Interviewer: What surface does the binder cover on this target, a Rap1a/Tai family immunity protein from Pseudomonas?

Designer: A patch of helices and adjoining loops, where aromatic and aliphatic side chains lie among charged ones. The binder is a nanobody that reaches it with all three CDR loops and part of its framework.

Interviewer: Here is the target sequence: MKAGIAAVVALVTSLGGANALADGNELLKQCQAMITFIDSDGKEGGGYGPGYCMGVLSGVTSLRGITNPTFPREYQTCLPTPAPPNIQAARIAVKFMKAYPEKLNLDDGLLVLMALQKAFPCKK

And the starting nanobody: QVQLQESGGGLVQAGGSLRLSCAVSGIDFSAAVLYWYRQAPGKQRELVAIITLFGLTQYADSAKGRFTISRDNTKNTVYLQMDNLKPEDTAVYYCNAFDPHGDYWGQGTQVTVSS

Modelled complex:
């Protein structure tokens, strides 16, 4: 049992480079698929993308209660009330990522946080 | 006005070491993601190394094991320690800072590695 578990973990870690592609390249692709799905009334896009995109967006927005008080002010976001729908957040993230193709190797969550800050900064 | 000033480039023999520095002003350095890129003559600019505001690092395959990126937030300076240099490392090295508000580039510093 333990030897088998260790071997599985070792295989996962040795292949982890391929599975560590949680970056802007993947997020851009999947959020574009979500936008296409919504804009075509479900006729195009879809599949894996909408769930992936919404998962990252929701994760980042859910952590703002922690990131707003602890991160530099350049990462503090002040969302409108009510909060933007997921499709609006997806369009914001896609616009930001398309503006910075050389930065797409950066972590997807950090890119989303940057995109949201640019769109919804906190006033000083 | 945002300024990135690279230094520490020059001519070095293969197997040698150089330490590049980049002083950054005009932004909150502690909030920036810092990068080193390089561009050899006739080639596309390529990523060399990244250090996030949290201190997490990533390296291009060509740099792993030989180059080390670091940052000193008290001096607003990012560094690239380059060891075991090869002629293939000859390039202009660019410092880059990225935050939610912008993408800021230095002018570059020449590194030349002779065989």
């Amino acid at each position: 049992m333990k030897a088998g578990i260790a071997a599985v973990v070792a295989l996962v870690t040795s292949l982890g480079g391929a599975n560590a592609l949680a970056d802007g390249n993947e997020l851009l692709k999947q959020c574009q698929a979500m936008i296409t799905f919504i804009d075509s009334d479900g006729k195009e896009g879809g599949g894996y993308g909408p769930g992936y995109c919404m998962g990252v967006l929701s994760g980042v927005t859910s952590l703002r209660g922690i990131t707003n008080p602890t991160f530099p002010r350049e990462y503090q976001t002040c969302l409108p009330t009510p909060a933007p729908p997921n499709i609006q957040a997806a369009r914001i993230a896609v616009k930001f990522m398309k503006a910075y193709p050389e930065k797409l190797n950066l972590d997807d969550g950090l890119l989303v946080l940057m995109a949201l800050q640019k769109a919804f900064p906190c006033k000083k | 006005q945002v300024q990135l000033q690279e230094s520490g480039g020059g001519l070095v023999q293969a197997g040698g070491s150089l330490r590049l520095s980049c002083a950054v002003s005009g932004i909150d350095f502690s909030a920036a993601v810092l990068y080193w890129y390089r561009q050899a003559p006739g080639k596309q600019r390529e990523l060399v190394a990244i250090i996030t505001l949290f201190g997490l690092t990533q390296y291009a395959d060509s740099a792993k094991g030989r180059f080390t990126i670091s940052r000193d937030n008290t001096k607003n300076t990012v560094y690239l320690q380059m060891d075991n240099l090869k002629p293939e490392d000859t390039a202009v090295y660019y410092c880059n800072a990225f935050d939610p508000h912008g993408d800021y580039w230095g002018q570059g510093t020449q590194v030349t590695v002779s065989s």

Numbering is sequential along each chain, with no antibody scheme. What is the evidence?

Designer: The structures and binding outcomes are all computed, and none has been measured. Each mutant is compared with the working design, the best one up to that point.

Interviewer: Take D28T/V33F, both in CDR1. What happens?

Designer: The pair is expected to reduce affinity sharply. In the starting design, Asp28 lies against the target's Glu74, a like charge, and Val33 rests on the target's Leu106. The mutant has no reliable docked arrangement. Phenylalanine may be too bulky, but this pair cannot separate the two changes, and neither is kept.

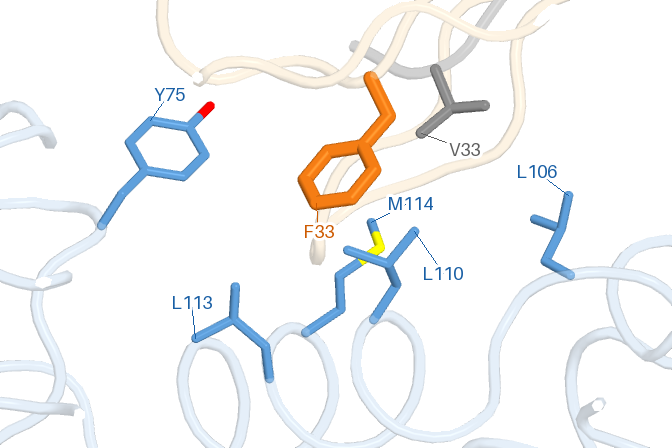
V33F near target Leu106, Leu110 and Met114, with the old side chain in gray, the new one in orange and target residues in blue. These views use one predicted model apiece and draw its polar contacts as dashes; only those that persist from model to model count as bonds in the text.

Interviewer: What about D28Y?

Designer: Predicted affinity is much higher. The negative charge beside the target's Glu74 is gone, and Tyr28 lies against target Phe71, Pro72 and Tyr75, with a backbone hydrogen bond to Tyr75. The nanobody also shifts. Its Ala31 gives up Pro72, Glu74 and its own bond to Tyr75, joining Leu53 against Phe71, while its Thr52 meets target Leu110. Relief of repulsion and a ring suited to this ring-rich patch probably both contribute. This becomes the working design.

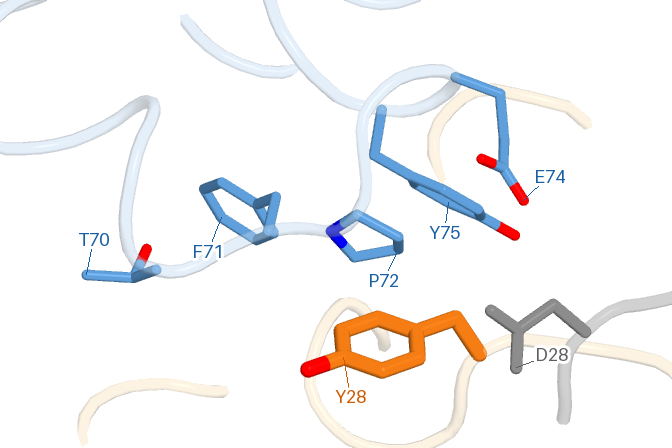
D28Y with target Phe71, Pro72, Glu74 and Tyr75.

Interviewer: And L56F, in CDR2?

Designer: Predicted affinity is about the same. Leu56 only grazes the target's Asp107, and phenylalanine finds no lasting partner. A larger hydrophobic group seems to offer a carboxylate little, so leucine stays.

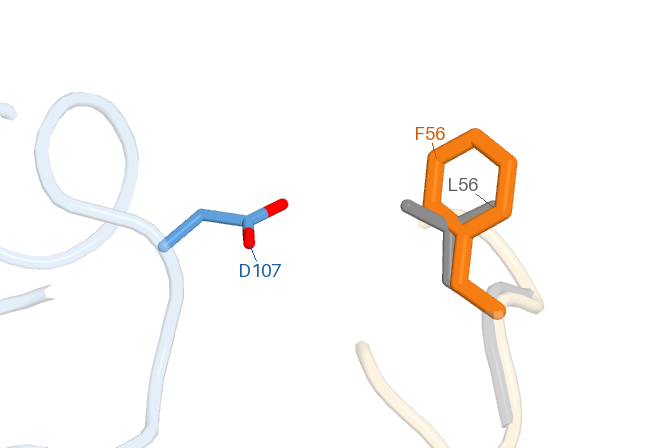
L56F with target Asp107.

Interviewer: How does L56I/P100V, spanning CDR2 and CDR3, fare?

Designer: It is predicted to impair binding. Isoleucine brushes the target's Asp107 much as leucine does. The binder's Pro100 sits against target Tyr75, Met114, Gln117 and Lys118, and valine loses Met114 from that group. New contacts elsewhere, including a hydrogen bond from binder Gln58 to the backbone of target Asn105, do not compensate. Proline's fit or rigidity may matter, though it is not changed alone. Both changes are dropped.

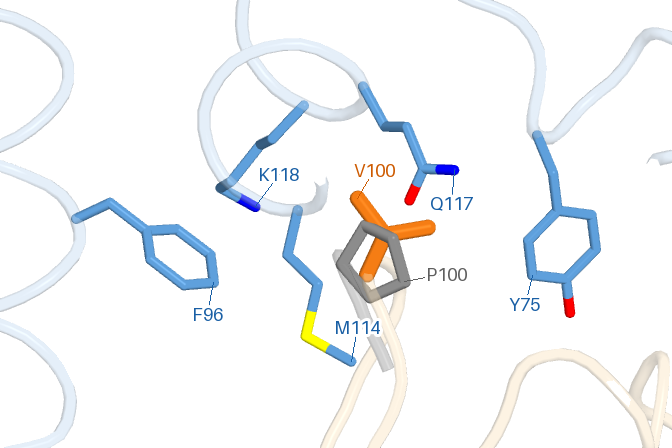
P100V with target Tyr75, Met114, Gln117 and Lys118.

Interviewer: What does Q58H do in CDR2?

Designer: It is expected to make little difference. In the working design, Gln58 hardly reaches the target's Asn105, and histidine holds no steady contact. There seems little to lose or gain, and glutamine remains.

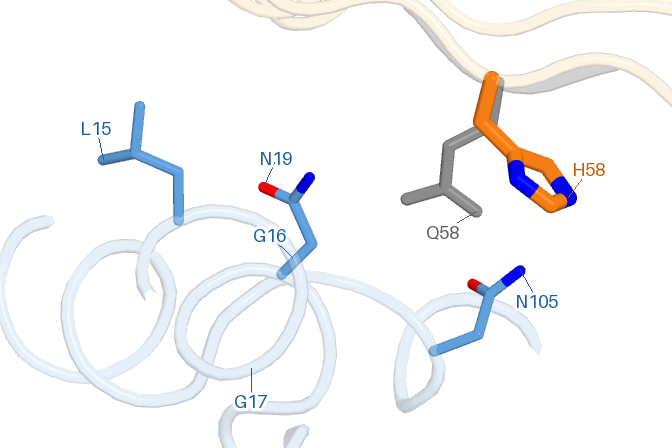
Q58H with target Asn105, Asn19 and Leu15.

Interviewer: And F54Y, in the same loop?

Designer: That is expected to enhance affinity. Phe54 skims the target's Leu110 and Leu113, while tyrosine skims only Leu113, so the contacts do not explain the gain. A hydroxyl might suit a partly exposed ring, but that is a guess. Tyr54 joins Tyr28 in the working design.

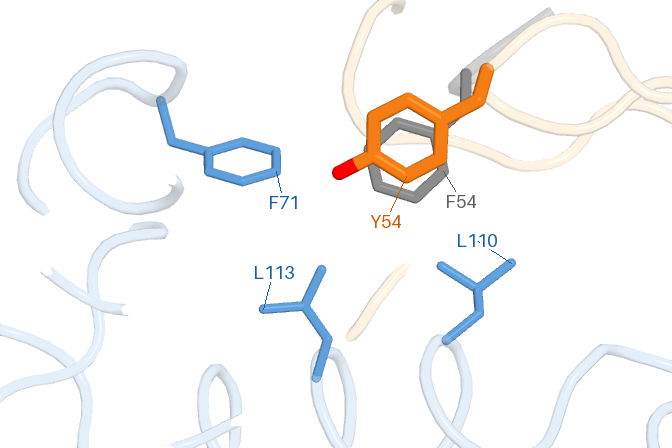
F54Y with target Phe71, Leu110 and Leu113.

Interviewer: What comes of D103K, in CDR3?

Designer: It is expected to hurt badly. The binder's Asp103 leans on the target's Tyr100 and forms a salt bridge with the target's Lys103, which happens to share its number. With lysine, no dependable complex emerges. The likely cause is an attractive pair turning into neighbouring positive charges. Aspartate stays.

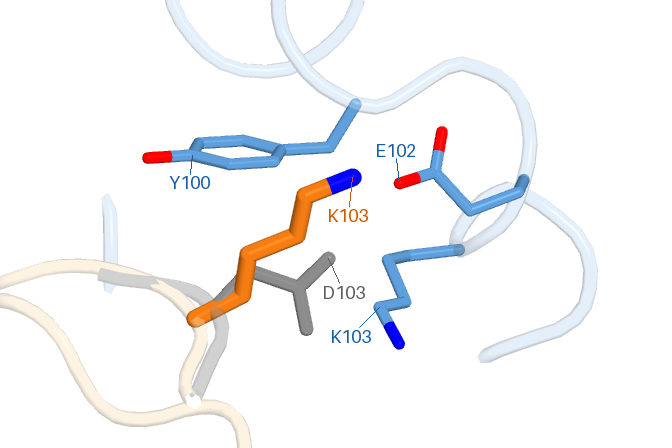
D103K laid onto the earlier design's pose, with target Tyr100, Glu102 and Lys103.

Interviewer: How about L56R/H101Y, in CDR2 and CDR3?

Designer: Together they are predicted to improve binding. Where leucine scarcely meets the target's Asp107, Arg56 lies against it and forms a salt bridge. The binder's His101 rests on target Tyr75; tyrosine keeps that contact, adds Glu74 and hydrogen-bonds to the Glu74 backbone. The binder's Tyr54 now bonds to Asp107 and sits against Leu110, and its Gln58 bonds to the Asn105 backbone. Both changes make chemical sense, and neither can be credited alone. The working design takes both.

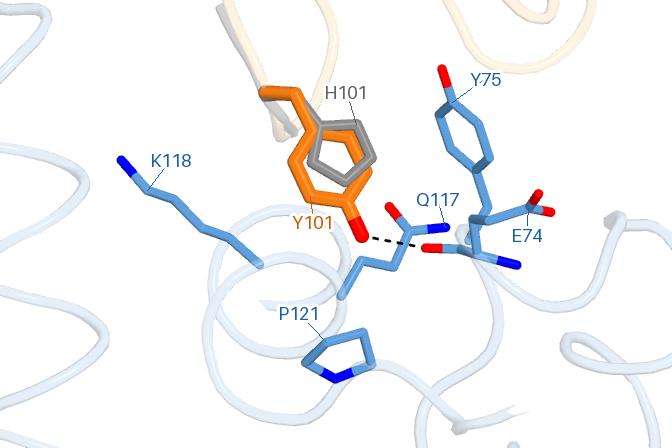
H101Y with target Glu74, Tyr75, Gln117 and Lys118.

Interviewer: What is the result of Y35S, in CDR1?

Designer: Predicted affinity hardly moves. Tyr35 lies against the target's Lys103, and the short serine loses that contact, while the framework's Arg45 gains a salt bridge to target Glu102. Either the ring contributes little or the bridge offsets its loss. Tyrosine is retained.

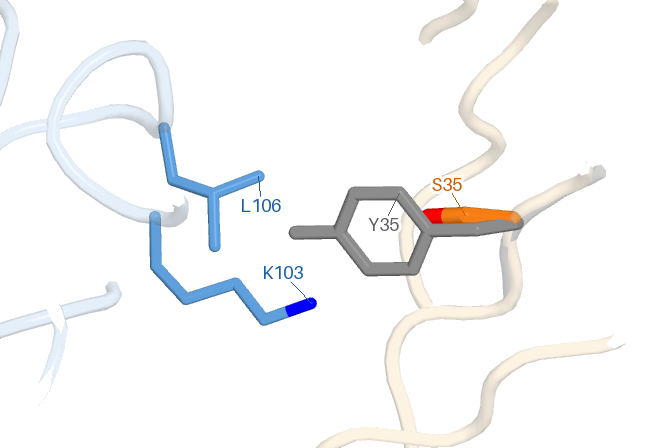
Y35S with target Lys103 and Leu106.

Interviewer: And I27W, also in CDR1?

Designer: Predicted affinity is far lower. Ile27 just brushes the target's Tyr75, and tryptophan manages only glancing contact with Pro72 and Tyr75. Meanwhile the binder's Tyr28 loses target Phe71, and its Tyr54 loses the bond to Asp107. The big ring may unsettle the loop and the way the nanobody sits. Isoleucine stays.

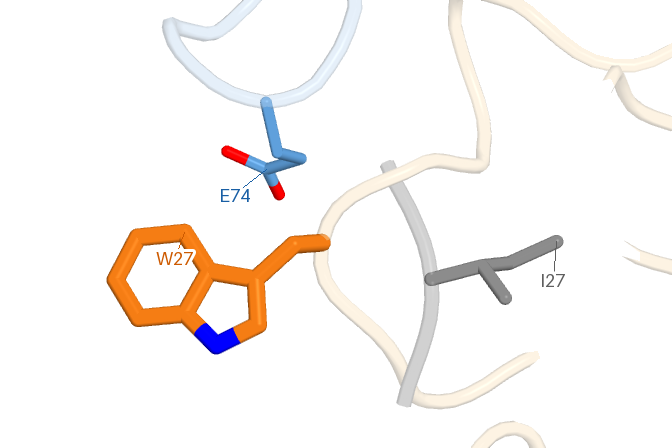
I27W with target Glu74, the old binder laid onto the new pose.

Interviewer: What about V33P/D103N, in CDR1 and CDR3?

Designer: This mutant is expected to reduce affinity. Proline keeps valine's contact with target Leu106 and adds Met114, and the binder's Tyr35 also reaches Leu106. Asparagine removes a like charge near the target's Glu102 and hydrogen-bonds to both Glu102 and Lys103, but gives up the salt bridge. That loss, or proline's constraint on the backbone, could outweigh the additions. The pair cannot tell us which, and neither is adopted.

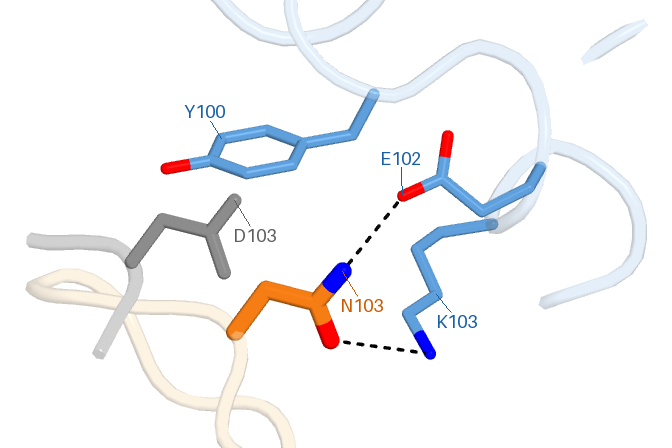
D103N with target Tyr100, Glu102 and Lys103.

Interviewer: What does Y35R do?

Designer: It is predicted to impair binding severely. Tyrosine's contact with the target's Lys103 gives way to a mutant with no trustworthy pose. Since serine is tolerated here, losing the ring is unlikely to be the whole cause. A long, positive side chain beside that lysine is the more plausible trouble. Tyr35 remains.

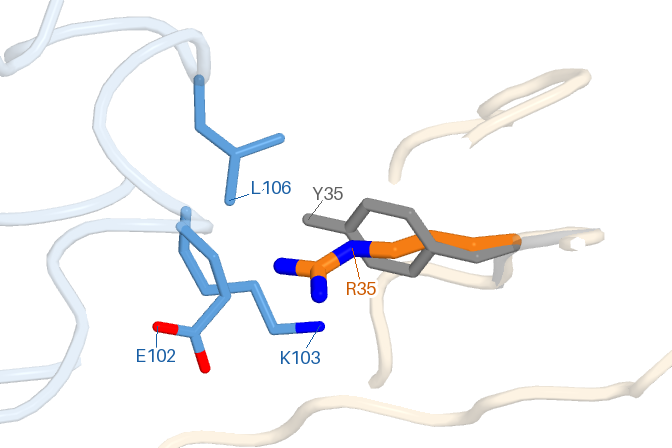
Y35R laid onto the earlier design's pose, with target Glu102, Lys103 and Leu106.

Interviewer: And V33W?

Designer: That is expected to hurt a great deal. Valine sits against the target's Leu106, whereas tryptophan leaves the complex without a credible arrangement. As this change comes alone, it points more directly to limited room at position 33. Valine stays.

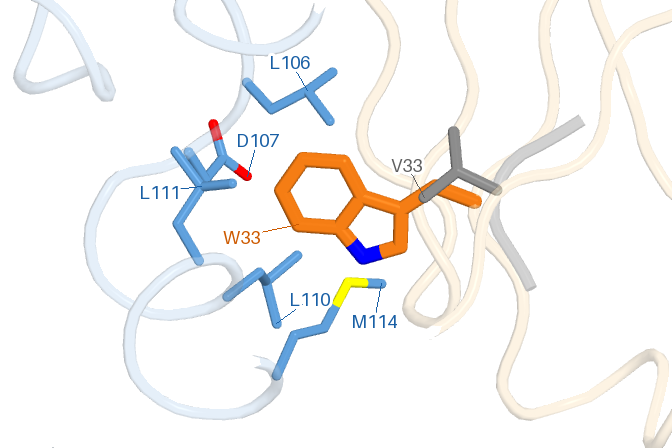
V33W with target Leu106, Leu110, Leu111 and Met114.

Interviewer: How does Y28L compare?

Designer: Its predicted affinity is lower. Leucine still meets the target's Pro72 and Tyr75, but loses Phe71 and the backbone hydrogen bond. CDR3 loosens too, with Asp99, Pro100 and Tyr101 losing their packing against target Tyr75, Lys118 and Glu74, respectively. Leucine is also uncharged, so tyrosine apparently offers more than removal of the original acid. Tyr28 is kept.

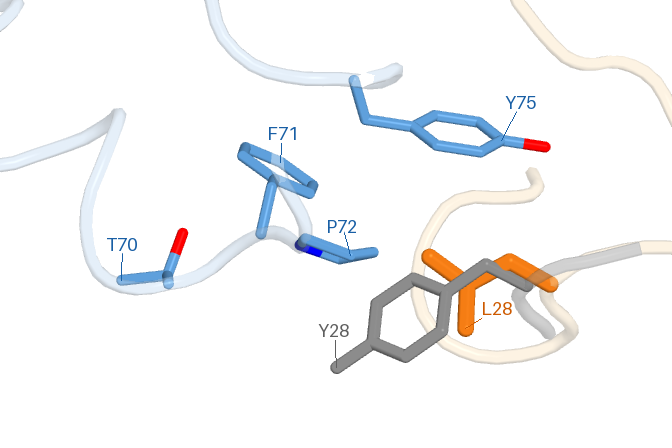
Y28L with target Phe71, Pro72 and Tyr75.

Interviewer: What happens with V33Y?

Designer: It is expected to reduce affinity greatly. Tyrosine extends beyond the target's Leu106 to Leu110 and Met114, but the binder's Tyr28 loses its backbone bond to Tyr75, its Leu53 leaves Leu110, and its Arg56 no longer packs against Asp107. The ring probably acts as a wedge, gaining contacts at its neighbours' expense. The working design keeps valine.

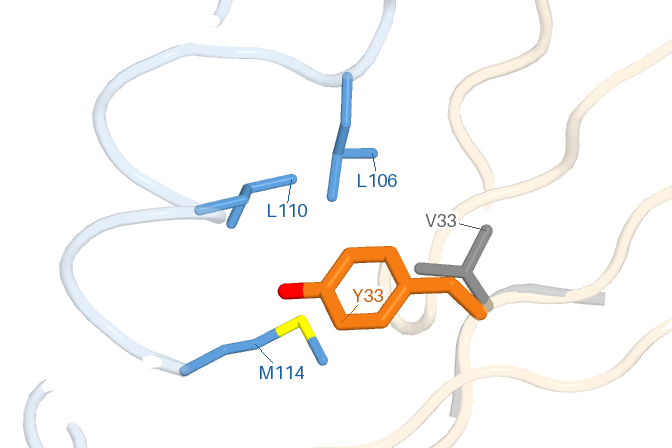
V33Y with target Leu106, Leu110 and Met114.

Interviewer: And Q58H on the present working design?

Designer: Predicted affinity is again essentially unchanged. This time Gln58 has a hydrogen bond to the target's Asn105 backbone, which histidine loses, and the binder's Arg56 loses its packing on Asp107. Those contacts appear to count for little. Glutamine stays.

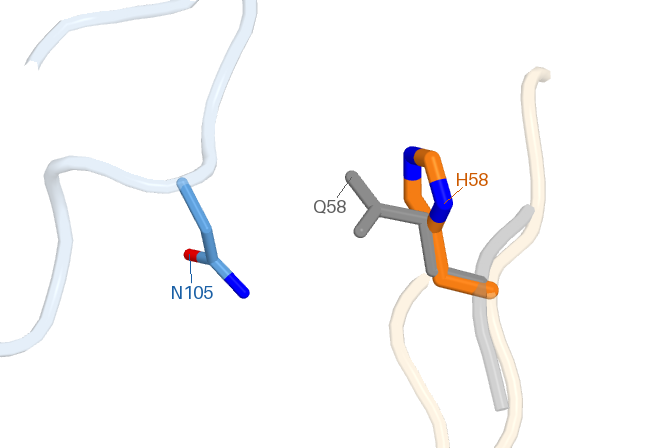
Q58H with target Asn105.

Interviewer: Which design comes out best overall?

Designer: The one carrying D28Y/F54Y/L56R/H101Y. Its predicted affinity is far higher than the starting nanobody's, and its modelled interface is confident.

Its sequence is: QVQLQESGGGLVQAGGSLRLSCAVSGIYFSAAVLYWYRQAPGKQRELVAIITLYGRTQYADSAKGRFTISRDNTKNTVYLQMDNLKPEDTAVYYCNAFDPYGDYWGQGTQVTVSS

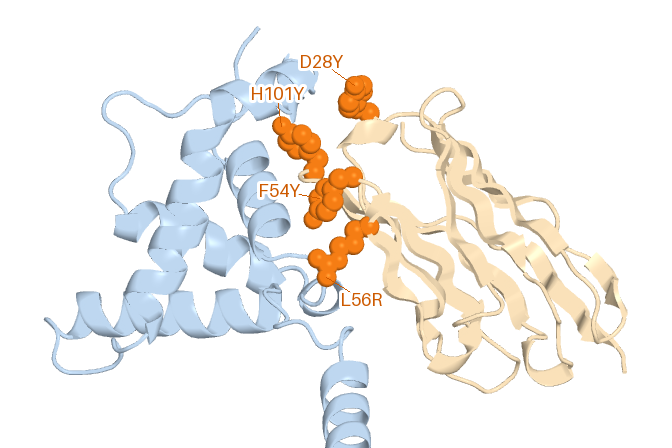
The whole final complex, with the target in pale blue, the binder in pale orange and the side chains that differ from the start as orange spheres.

Interviewer: So what does this target want from a binder?

Designer: The predictions favor tyrosine at binder position 28, over aspartate or leucine, to cover the target's Phe71, Pro72 and Tyr75. They favor tyrosine at 54, and the combination of Arg56 opposite the target's Asp107 with Tyr101 against its Glu74 and Tyr75.

The central hydrophobic surface, around target Leu106, Leu110 and Met114, is covered by the binder's Val33, Leu53, Phe98 and Pro100. Leu53 and Phe98 are never varied, so their importance is inferred from contacts alone. The predictions favor a compact valine at 33, proline at 100 more tentatively, and an acid at 103 to pair with the target's Lys103.

They disfavor aromatic bulk at binder position 33, tryptophan at 27, and positive charge at 35 or 103. Serine at 35 and histidine at 58 look neutral. On this surface, a larger side chain is expected to help only if it fits without disturbing the contacts around it.